Student: The target is the protein-export chaperone SecB: MNIQIKGSVLDFFKLEKSNWVDESLSDDKCNGELSFGFTPEFYDDSKAYDIVFNMKFNHREGIEFTMMYRAQFITDDVITDEFKESPFVFVNSPAIAYPFLRAYVSNVLLMSGYEPMMLPTINFQKLYKDKQAKDKMSSNTL

The starting minibinder is: SNYEYYVAVFDKDGNFIAAYTLDEFSRKYGVDESEPQELVVMGEDAKQYYRFTDLDGNVMYFQDIDREELERLLAQQ

Predicted complex (target, then binder):
Amino acid sequence: MNIQIKGSVLDFFKLEKSNWVDESLSDDKCNGELSFGFTPEFYDDSKAYDIVFNMKFNHREGIEFTMMYRAQFITDDVITDEFKESPFVFVNSPAIAYPFLRAYVSNVLLMSGYEPMMLPTINFQKLYKDKQAKDKMSSNTL
Amino acid sequence: SNYEYYVAVFDKDGNFIAAYTLDEFSRKYGVDESEPQELVVMGEDAKQYYRFTDLDGNVMYFQDIDREELERLLAQQ
Repeated sequence: MNIQIKGSVLDFFKLEKSNWVDESLSDDKCNGELSFGFTPEFYDDSKAYDIVFNMKFNHREGIEFTMMYRAQFITDDVITDEFKESPFVFVNSPAIAYPFLRAYVSNVLLMSGYEPMMLPTINFQKLYKDKQAKDKMSSNTL
Repeated sequence: SNYEYYVAVFDKDGNFIAAYTLDEFSRKYGVDESEPQELVVMGEDAKQYYRFTDLDGNVMYFQDIDREELERLLAQQ
């Protein structure tokens, strides 16, 4: 099975001044924290799928940054149920797409007048191992 | 089986607090592992954590770790 990234779509982004209404919730300790996740989306066309990234962080210049980025993939063979749960989807695909997400984040920040942020390395293999362990424990419950 | 995982809990500065089995962690903190977990990356070393809120509303962090990682964390205490 071969996979290729075919396209990129920026579904949504938001730059919003940090909420200063409640200064006791001031987020001085949240600087540098990146909230991150991705979801595979499959379609009736069995040779195409997307990886949809969601991310959020509080930038040190006093803004909250949110982005939803859609990486579009194609396969050379029919997508099976086994493929949908495979490392191709949960490891290789997000790893291939991540440099594009990094570029989008930097570009949006720069164009908006903010210092660019270097997105950190993500260990997608570790995330997949965690998912497999949690799925196994869920199947052990009635 | 390689099905032995623990949950290591950390504070906001990345200091190790304690480790639990998954069942112990879920009972102690009320975390539902079947819900999507928010992945966060923080610190200069850019380490990956899952962020959660304990029963008292405190923001805390965890990692799923294997036996080898658990032994390393315990040896550092």

Every structure and binding outcome here is a prediction from a modelled interface, not a measurement.

What's V40S in the binder likely to do to binding?

Tutor: Likely nothing. The binder's V40, in strand 3, rests against the target's E33, L34 and S35. Serine reaches only E33 but adds a hydrogen bond to it, which may offset the lost packing. The start remains the parent sequence, the best so far and the basis for the next design.

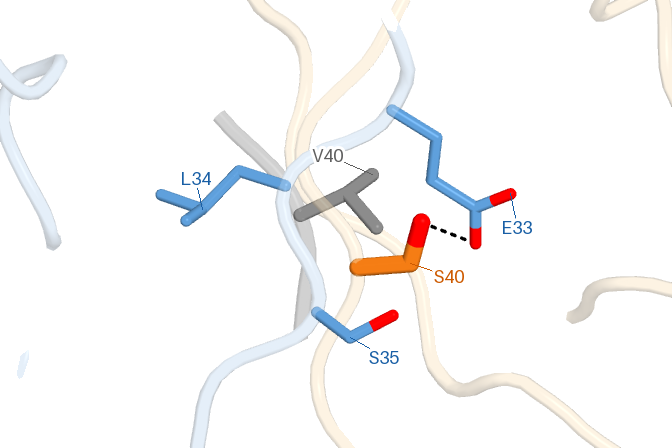
V40S, with the old side chain gray, the new one orange and target residues E33, L34 and S35 blue. Each close-up shows one of several predicted models, with close polar atoms joined by dashes; the text follows the consensus of the predictions, so the two can differ.

Student: Is binding better after E38H and Q48E, or not?

Tutor: It's predicted to be far worse. The binder's E38 hydrogen-bonds to target S35, while its Q48 touches target I122 and bonds to the backbone of N123. The variant has no reliable docked position, so I can't separate the two swaps' effects. Neither is kept.

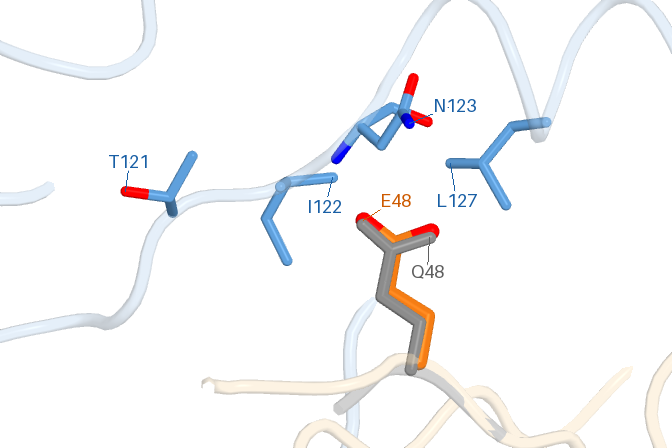
Q48E laid onto the parent's pose, beside target T121, I122, N123 and L127.

Student: In your view, is L22M with G43M a gain or a loss for binding?

Tutor: A large predicted gain, making this the parent sequence. The binder's G43, in a loop, has no steady target contact. Methionine there makes a backbone hydrogen bond with target G32 and nestles among L34, F57, M117, L119 and P120. Binder position 22, in helix 1, touches target M137 either way. Covering that hydrophobic patch is a plausible explanation, though this pair alone can't assign the credit.

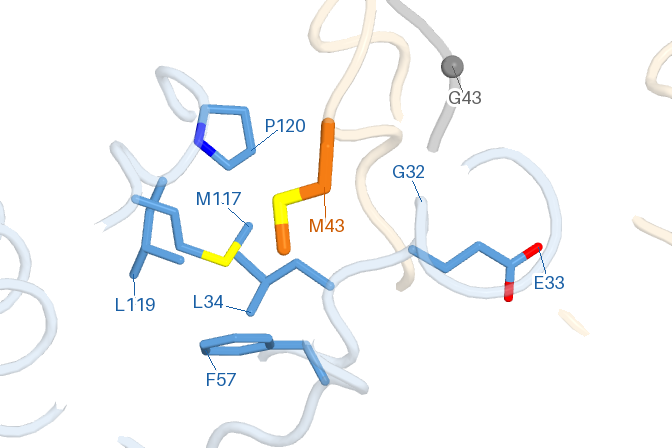
G43M, with the old binder laid onto the new pose, among target G32, L34, F57, M117, L119 and P120.

Student: Does the binder swap E33L improve binding, or is it a liability?

Tutor: It improves predicted binding and joins the parent sequence. The glutamate in this binder loop only grazes target K134, whereas leucine settles against target M137. A nonpolar side chain probably makes a better neighbour for that methionine.

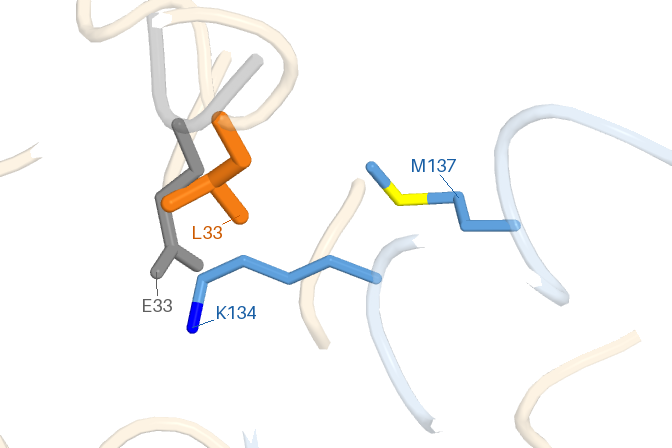
The binder's E33L beside target K134 and M137.

Student: Is L39I with Y50R a neutral change as far as binding goes?

Tutor: No, it's predicted to be highly detrimental. In the parent, L39 pairs backbones with target F36 and leans on F36 and L127, while Y50, in strand 4, hydrogen-bonds to target D130. The variant can't be placed with confidence. Altered branching at 39 or the lost ring at 50 could be responsible, and both swaps are dropped.

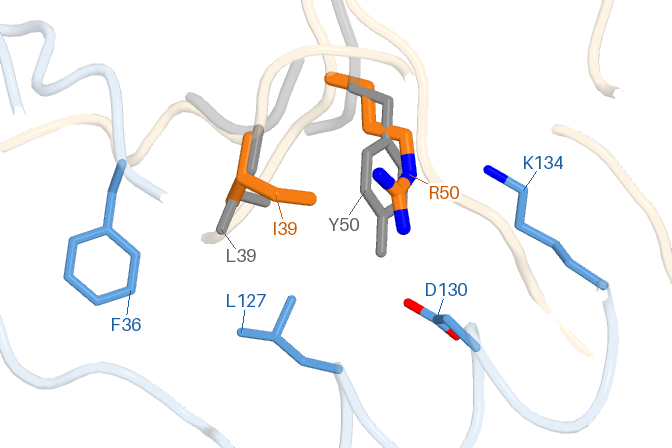
L39I and Y50R with target F36, L127, D130 and K134.

Student: Would the design with A46T and D64T bind weaker than the parent sequence, or stronger?

Tutor: Much weaker, by prediction, so the parent stands. In binder strand 4, T46 presses on target P120, which alanine only brushes. In strand 5, T64 keeps a backbone bond to target K126 but loses aspartate's contacts with D130 and K134. The binder also shifts, and its V41 and M43 lose some packing. Either swap could cause that.

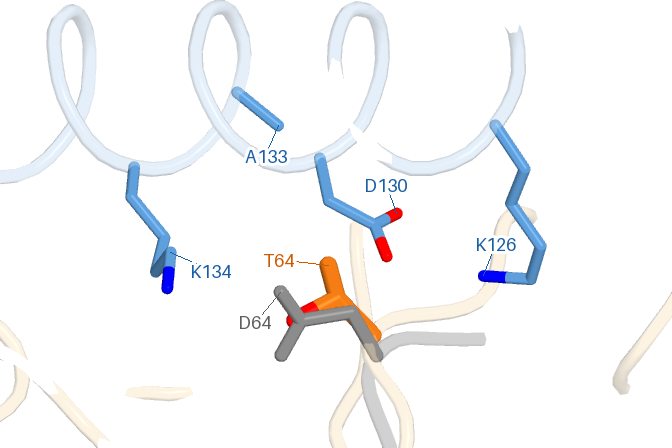
D64T near target K126, D130, A133 and K134.

Student: What's D13N likely to do to binding?

Tutor: No real change is expected. This binder loop position has no lasting target contact with either side chain, so its charge probably matters little. D13 stays.

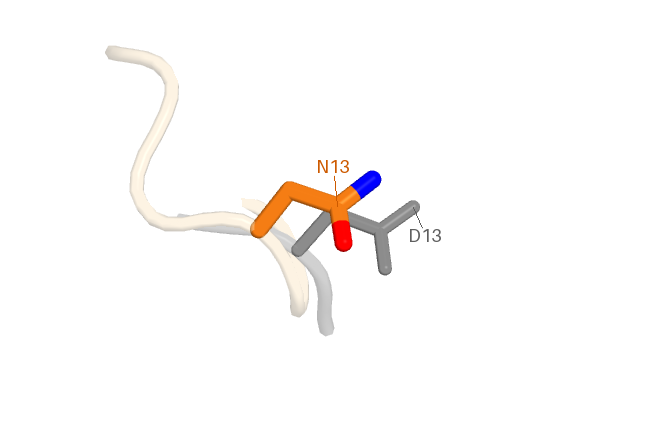
D13N, with no target residue close enough to draw.

Student: Is binding better after L33V and L39A, or not?

Tutor: Not better. It's computed to be much worse. The binder's V33 loses target M137 and only skims K134. Its A39 still pairs with target F36 but no longer reaches L127. Both shorter side chains give up hydrophobic contact, so both may contribute. The leucines stay.

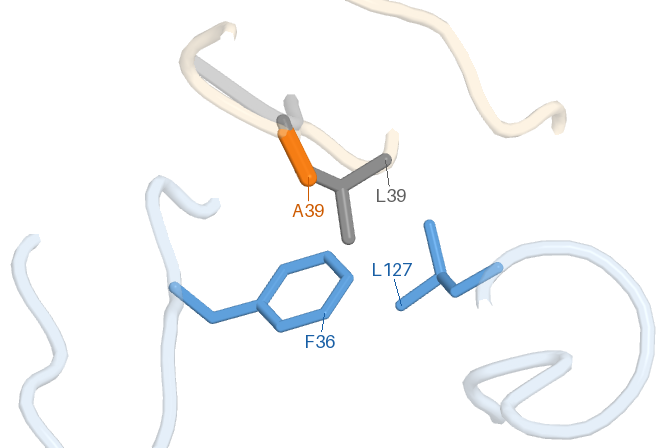
L39A beside target F36 and L127.

Student: Would you call M22Q with A46I a gain or a loss?

Tutor: A large predicted loss, and neither is kept. The binder's Q22 still touches target M137, while I46 finds no steady partner. Binder V41 loses target I122, and binder M43 loses target E33 and L34. The same losses accompany A46T, hinting that a branched residue at 46 disturbs its neighbours, though neither design isolates that position.

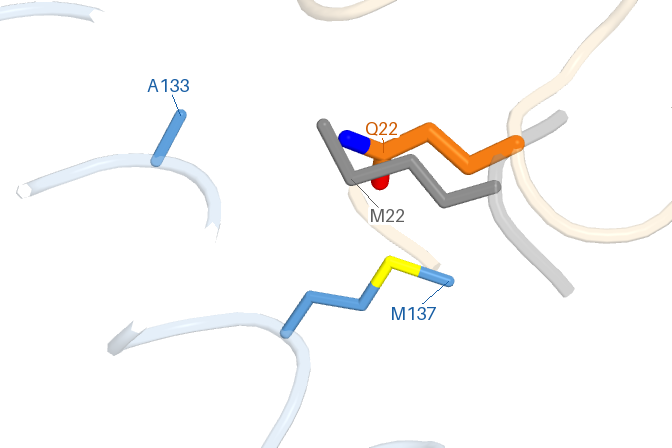
M22Q near target A133 and M137.

Student: Does M43N improve binding, or is it a liability?

Tutor: It's a serious liability in the predictions. Asparagine preserves the backbone bond to target G32 but loses methionine's contacts with L34, F57, M117 and P120, among others. This single swap suggests that the backbone bond isn't enough and the long nonpolar side chain matters. M43 stays.

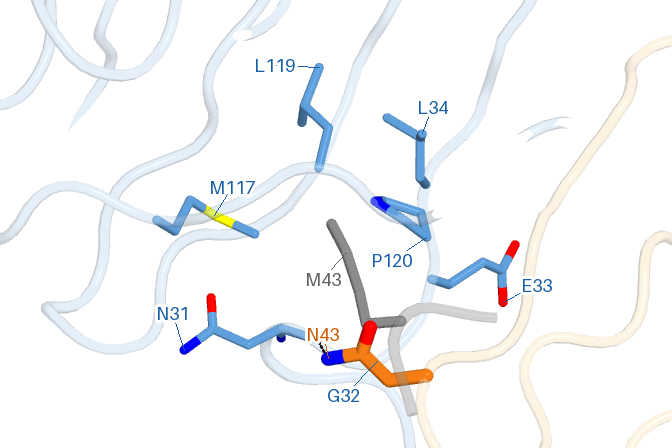
M43N among target G32, L34, M117, L119 and P120.

Student: Is S1Q neutral as far as binding goes?

Tutor: Yes, it's predicted to be neutral. The binder's first residue hardly reaches target K136 as serine and has no steady contact as glutamine, so there seems little to lose. The parent is unchanged.

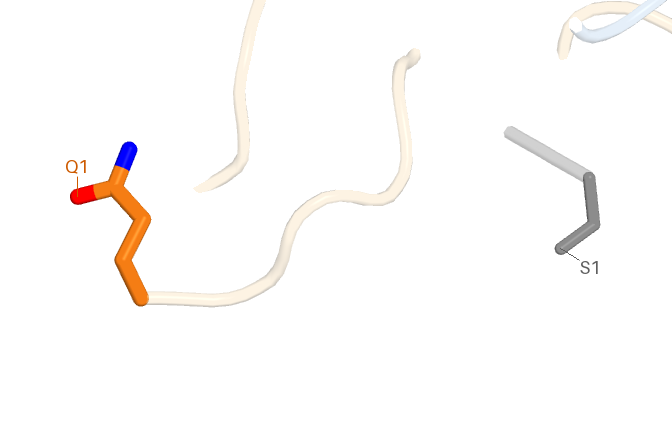
S1Q, with the old binder laid onto the new pose and no target residue near enough to draw.

Student: Would E38H with M43F bind weaker than the parent sequence, or stronger?

Tutor: Far weaker is the expectation. The swaps replace the binder's hydrogen-bond partner for target S35 and its methionine on the hydrophobic patch, and no dependable bound arrangement emerges. A rigid ring may fit less well than flexible methionine, but E38H also features in an earlier large loss, so the cause stays open. Neither carries forward.

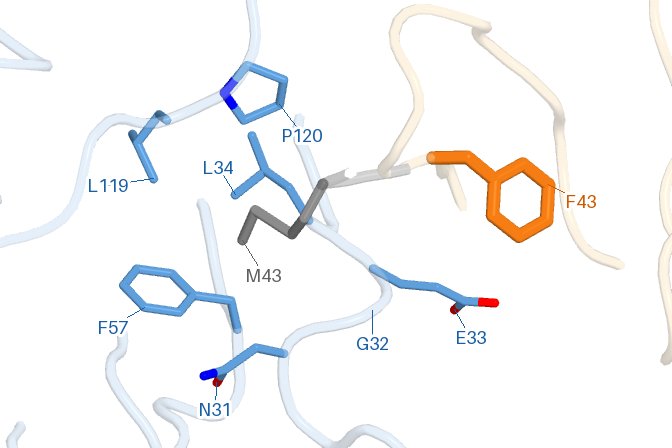
M43F laid onto the parent's pose, among target G32, L34, F57, L119 and P120.

Student: What's Y50F likely to do to binding?

Tutor: It's predicted to diminish it sharply. The binder's Y50 lies against target D130 and hydrogen-bonds to it. Phenylalanine lacks only the hydroxyl, yet the binder's placement becomes uncertain. I infer that this polar contact is an important anchor. Y50 stays.

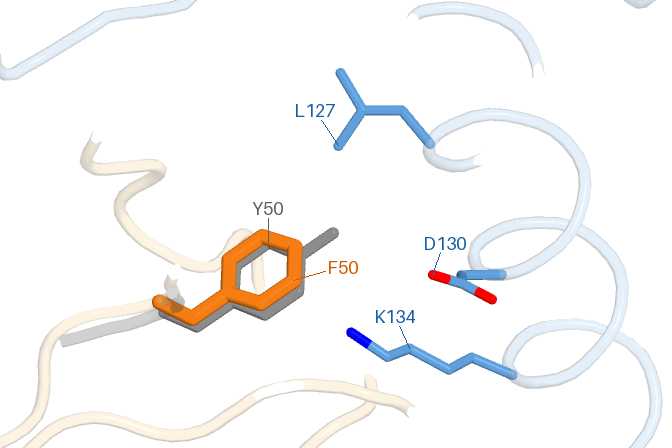
Y50F near target L127, D130 and K134.

Student: Is binding better after E38T and Q48R, or not?

Tutor: No, it's modelled as far worse, and both are dropped. The parent's E38 and Q48 hydrogen-bond to target S35 and N123, respectively. Threonine may be too short or arginine too long to stand in, but without a trustworthy structure for the variant, that's conjecture.

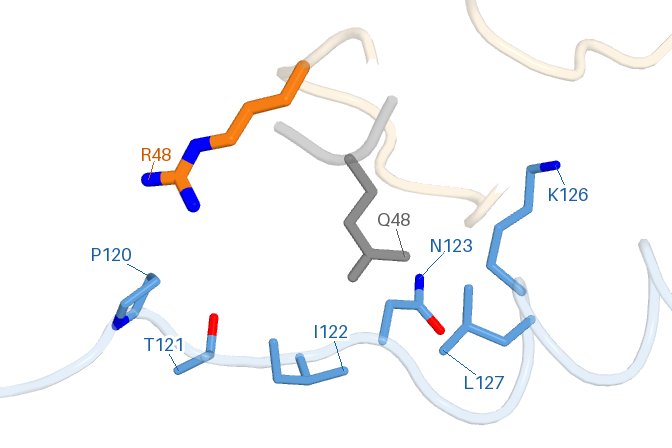
Q48R laid onto the parent's pose, near target I122, N123, K126 and L127.

Student: Do you see D23Q as a gain or a loss?

Tutor: Seemingly neither; the prediction is a wash. Although it follows M22 in the binder's helix 1, position 23 doesn't steadily engage the target as aspartate or glutamine. The parent keeps D23.

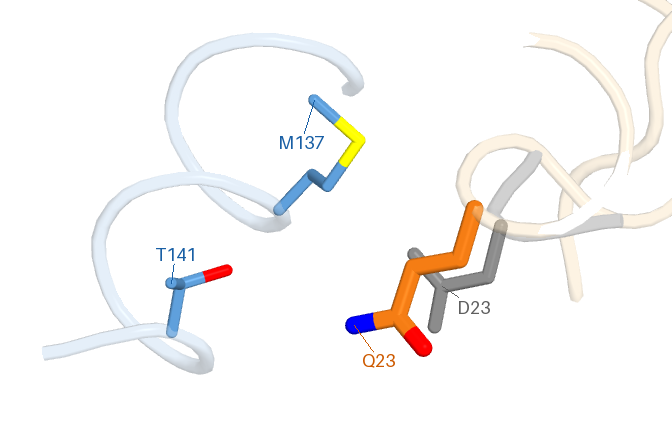
D23Q with target M137 and T141.

Student: Does D64I improve binding, or is it a liability?

Tutor: It improves modelled binding and enters the parent sequence. The binder's D64 forms a salt bridge with target K134 but sits near the similarly negative D130. Isoleucine keeps the backbone bond to target K126 and lies against both D130 and K134, while binder M22 also gains contact with K134. Less repulsion and more packing probably outweigh the lost salt bridge. The earlier threonine also removes the charge, but lacks that packing and comes with A46T.

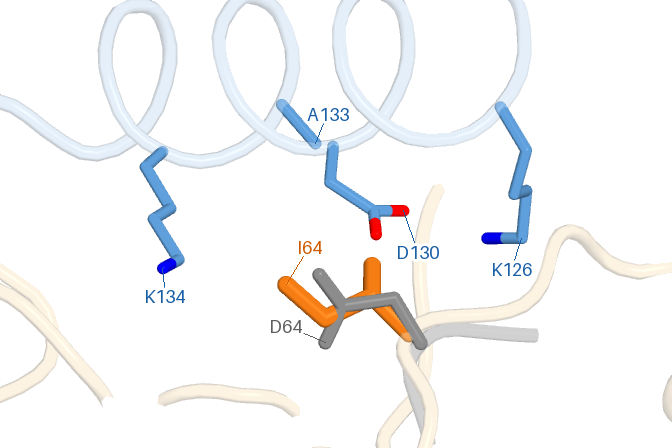
D64I beside target K126, D130, A133 and K134.

Student: Would V40L bind weaker than the parent sequence, or stronger?

Tutor: Much weaker, according to the prediction. The binder's V40 touches target E33, but leucine holds no steady contact and the binder docks differently. Since serine is tolerated in the starting design, the extra bulk may be the problem. V40 stays.

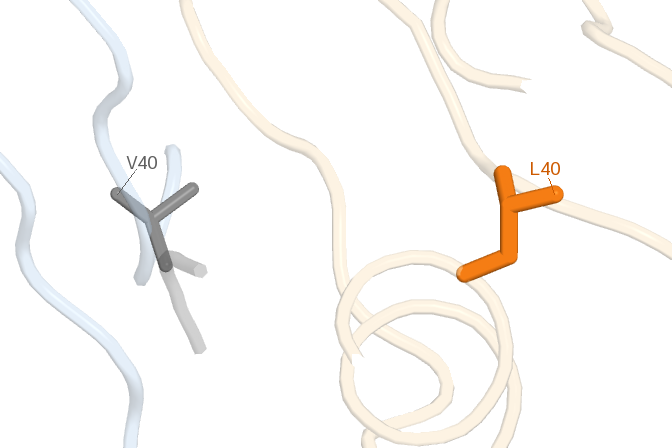
V40L, with the old binder laid onto the new pose and no target residue within drawing range.

Student: Is S1D with E68D a neutral change?

Tutor: Yes, predicted binding is about the same. Neither the binder's first residue nor position 68, in helix 2, holds a target contact before or after. Neither swap is kept.

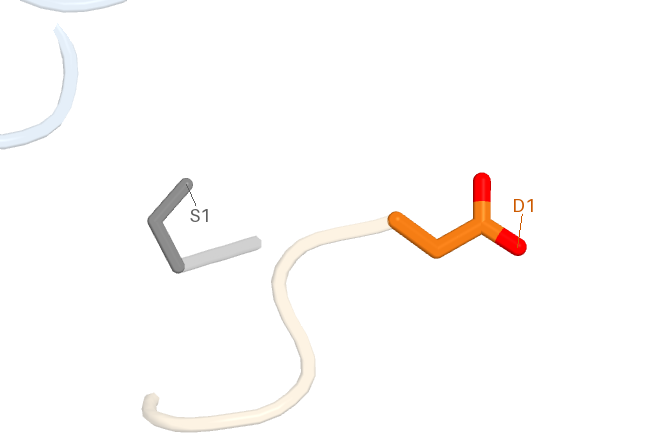
S1D, with the old binder laid onto the new pose and no target residue close enough to show.

Student: Which design is best overall?

Tutor: The one carrying L22M, E33L, G43M and D64I, which has a confidently modelled interface and is predicted to bind far better than the start: SNYEYYVAVFDKDGNFIAAYTMDEFSRKYGVDLSEPQELVVMMEDAKQYYRFTDLDGNVMYFQIIDREELERLLAQQ

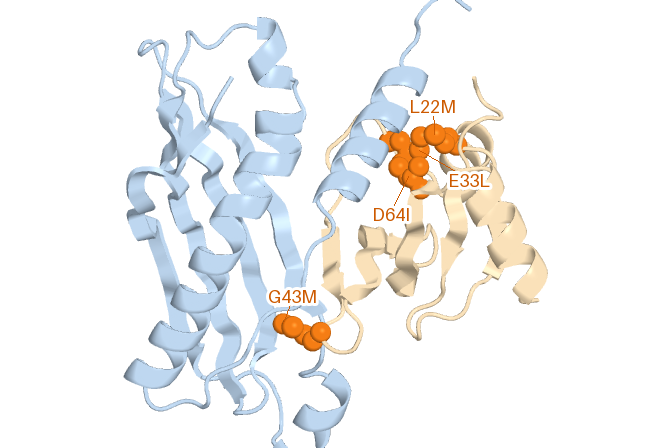
The final complex, with SecB pale blue, the binder pale orange and side chains that differ from the start as orange spheres.

Student: So what does SecB want from a binder?

Tutor: The predictions favor backbone pairing, with binder L39, V41 and M43 bonding to target F36, L34 and G32. Nonpolar side chains back this up: leucine at 39 reaches target L127, valine at 41 meets P120 and I122, and a long, flexible methionine at 43 covers the patch around F57 and M117.

Along the target's helix, they favor hydrophobic residues at binder positions 22, 33 and 64, plus a tyrosine at 50 to hydrogen-bond with target D130. L33's contact with target M137 isn't evident in the final complex, so its role is less certain. Binder E38 and Q48 supply further hydrogen bonds and look worth keeping, though neither is changed alone.

They disfavor a short polar residue at 43, losing the hydroxyl at 50 and extra bulk at 40. Paired swaps also caution against replacing L39 or enlarging A46. The swaps at 1, 13, 23 and 68, which scarcely meet the target, make little predicted difference.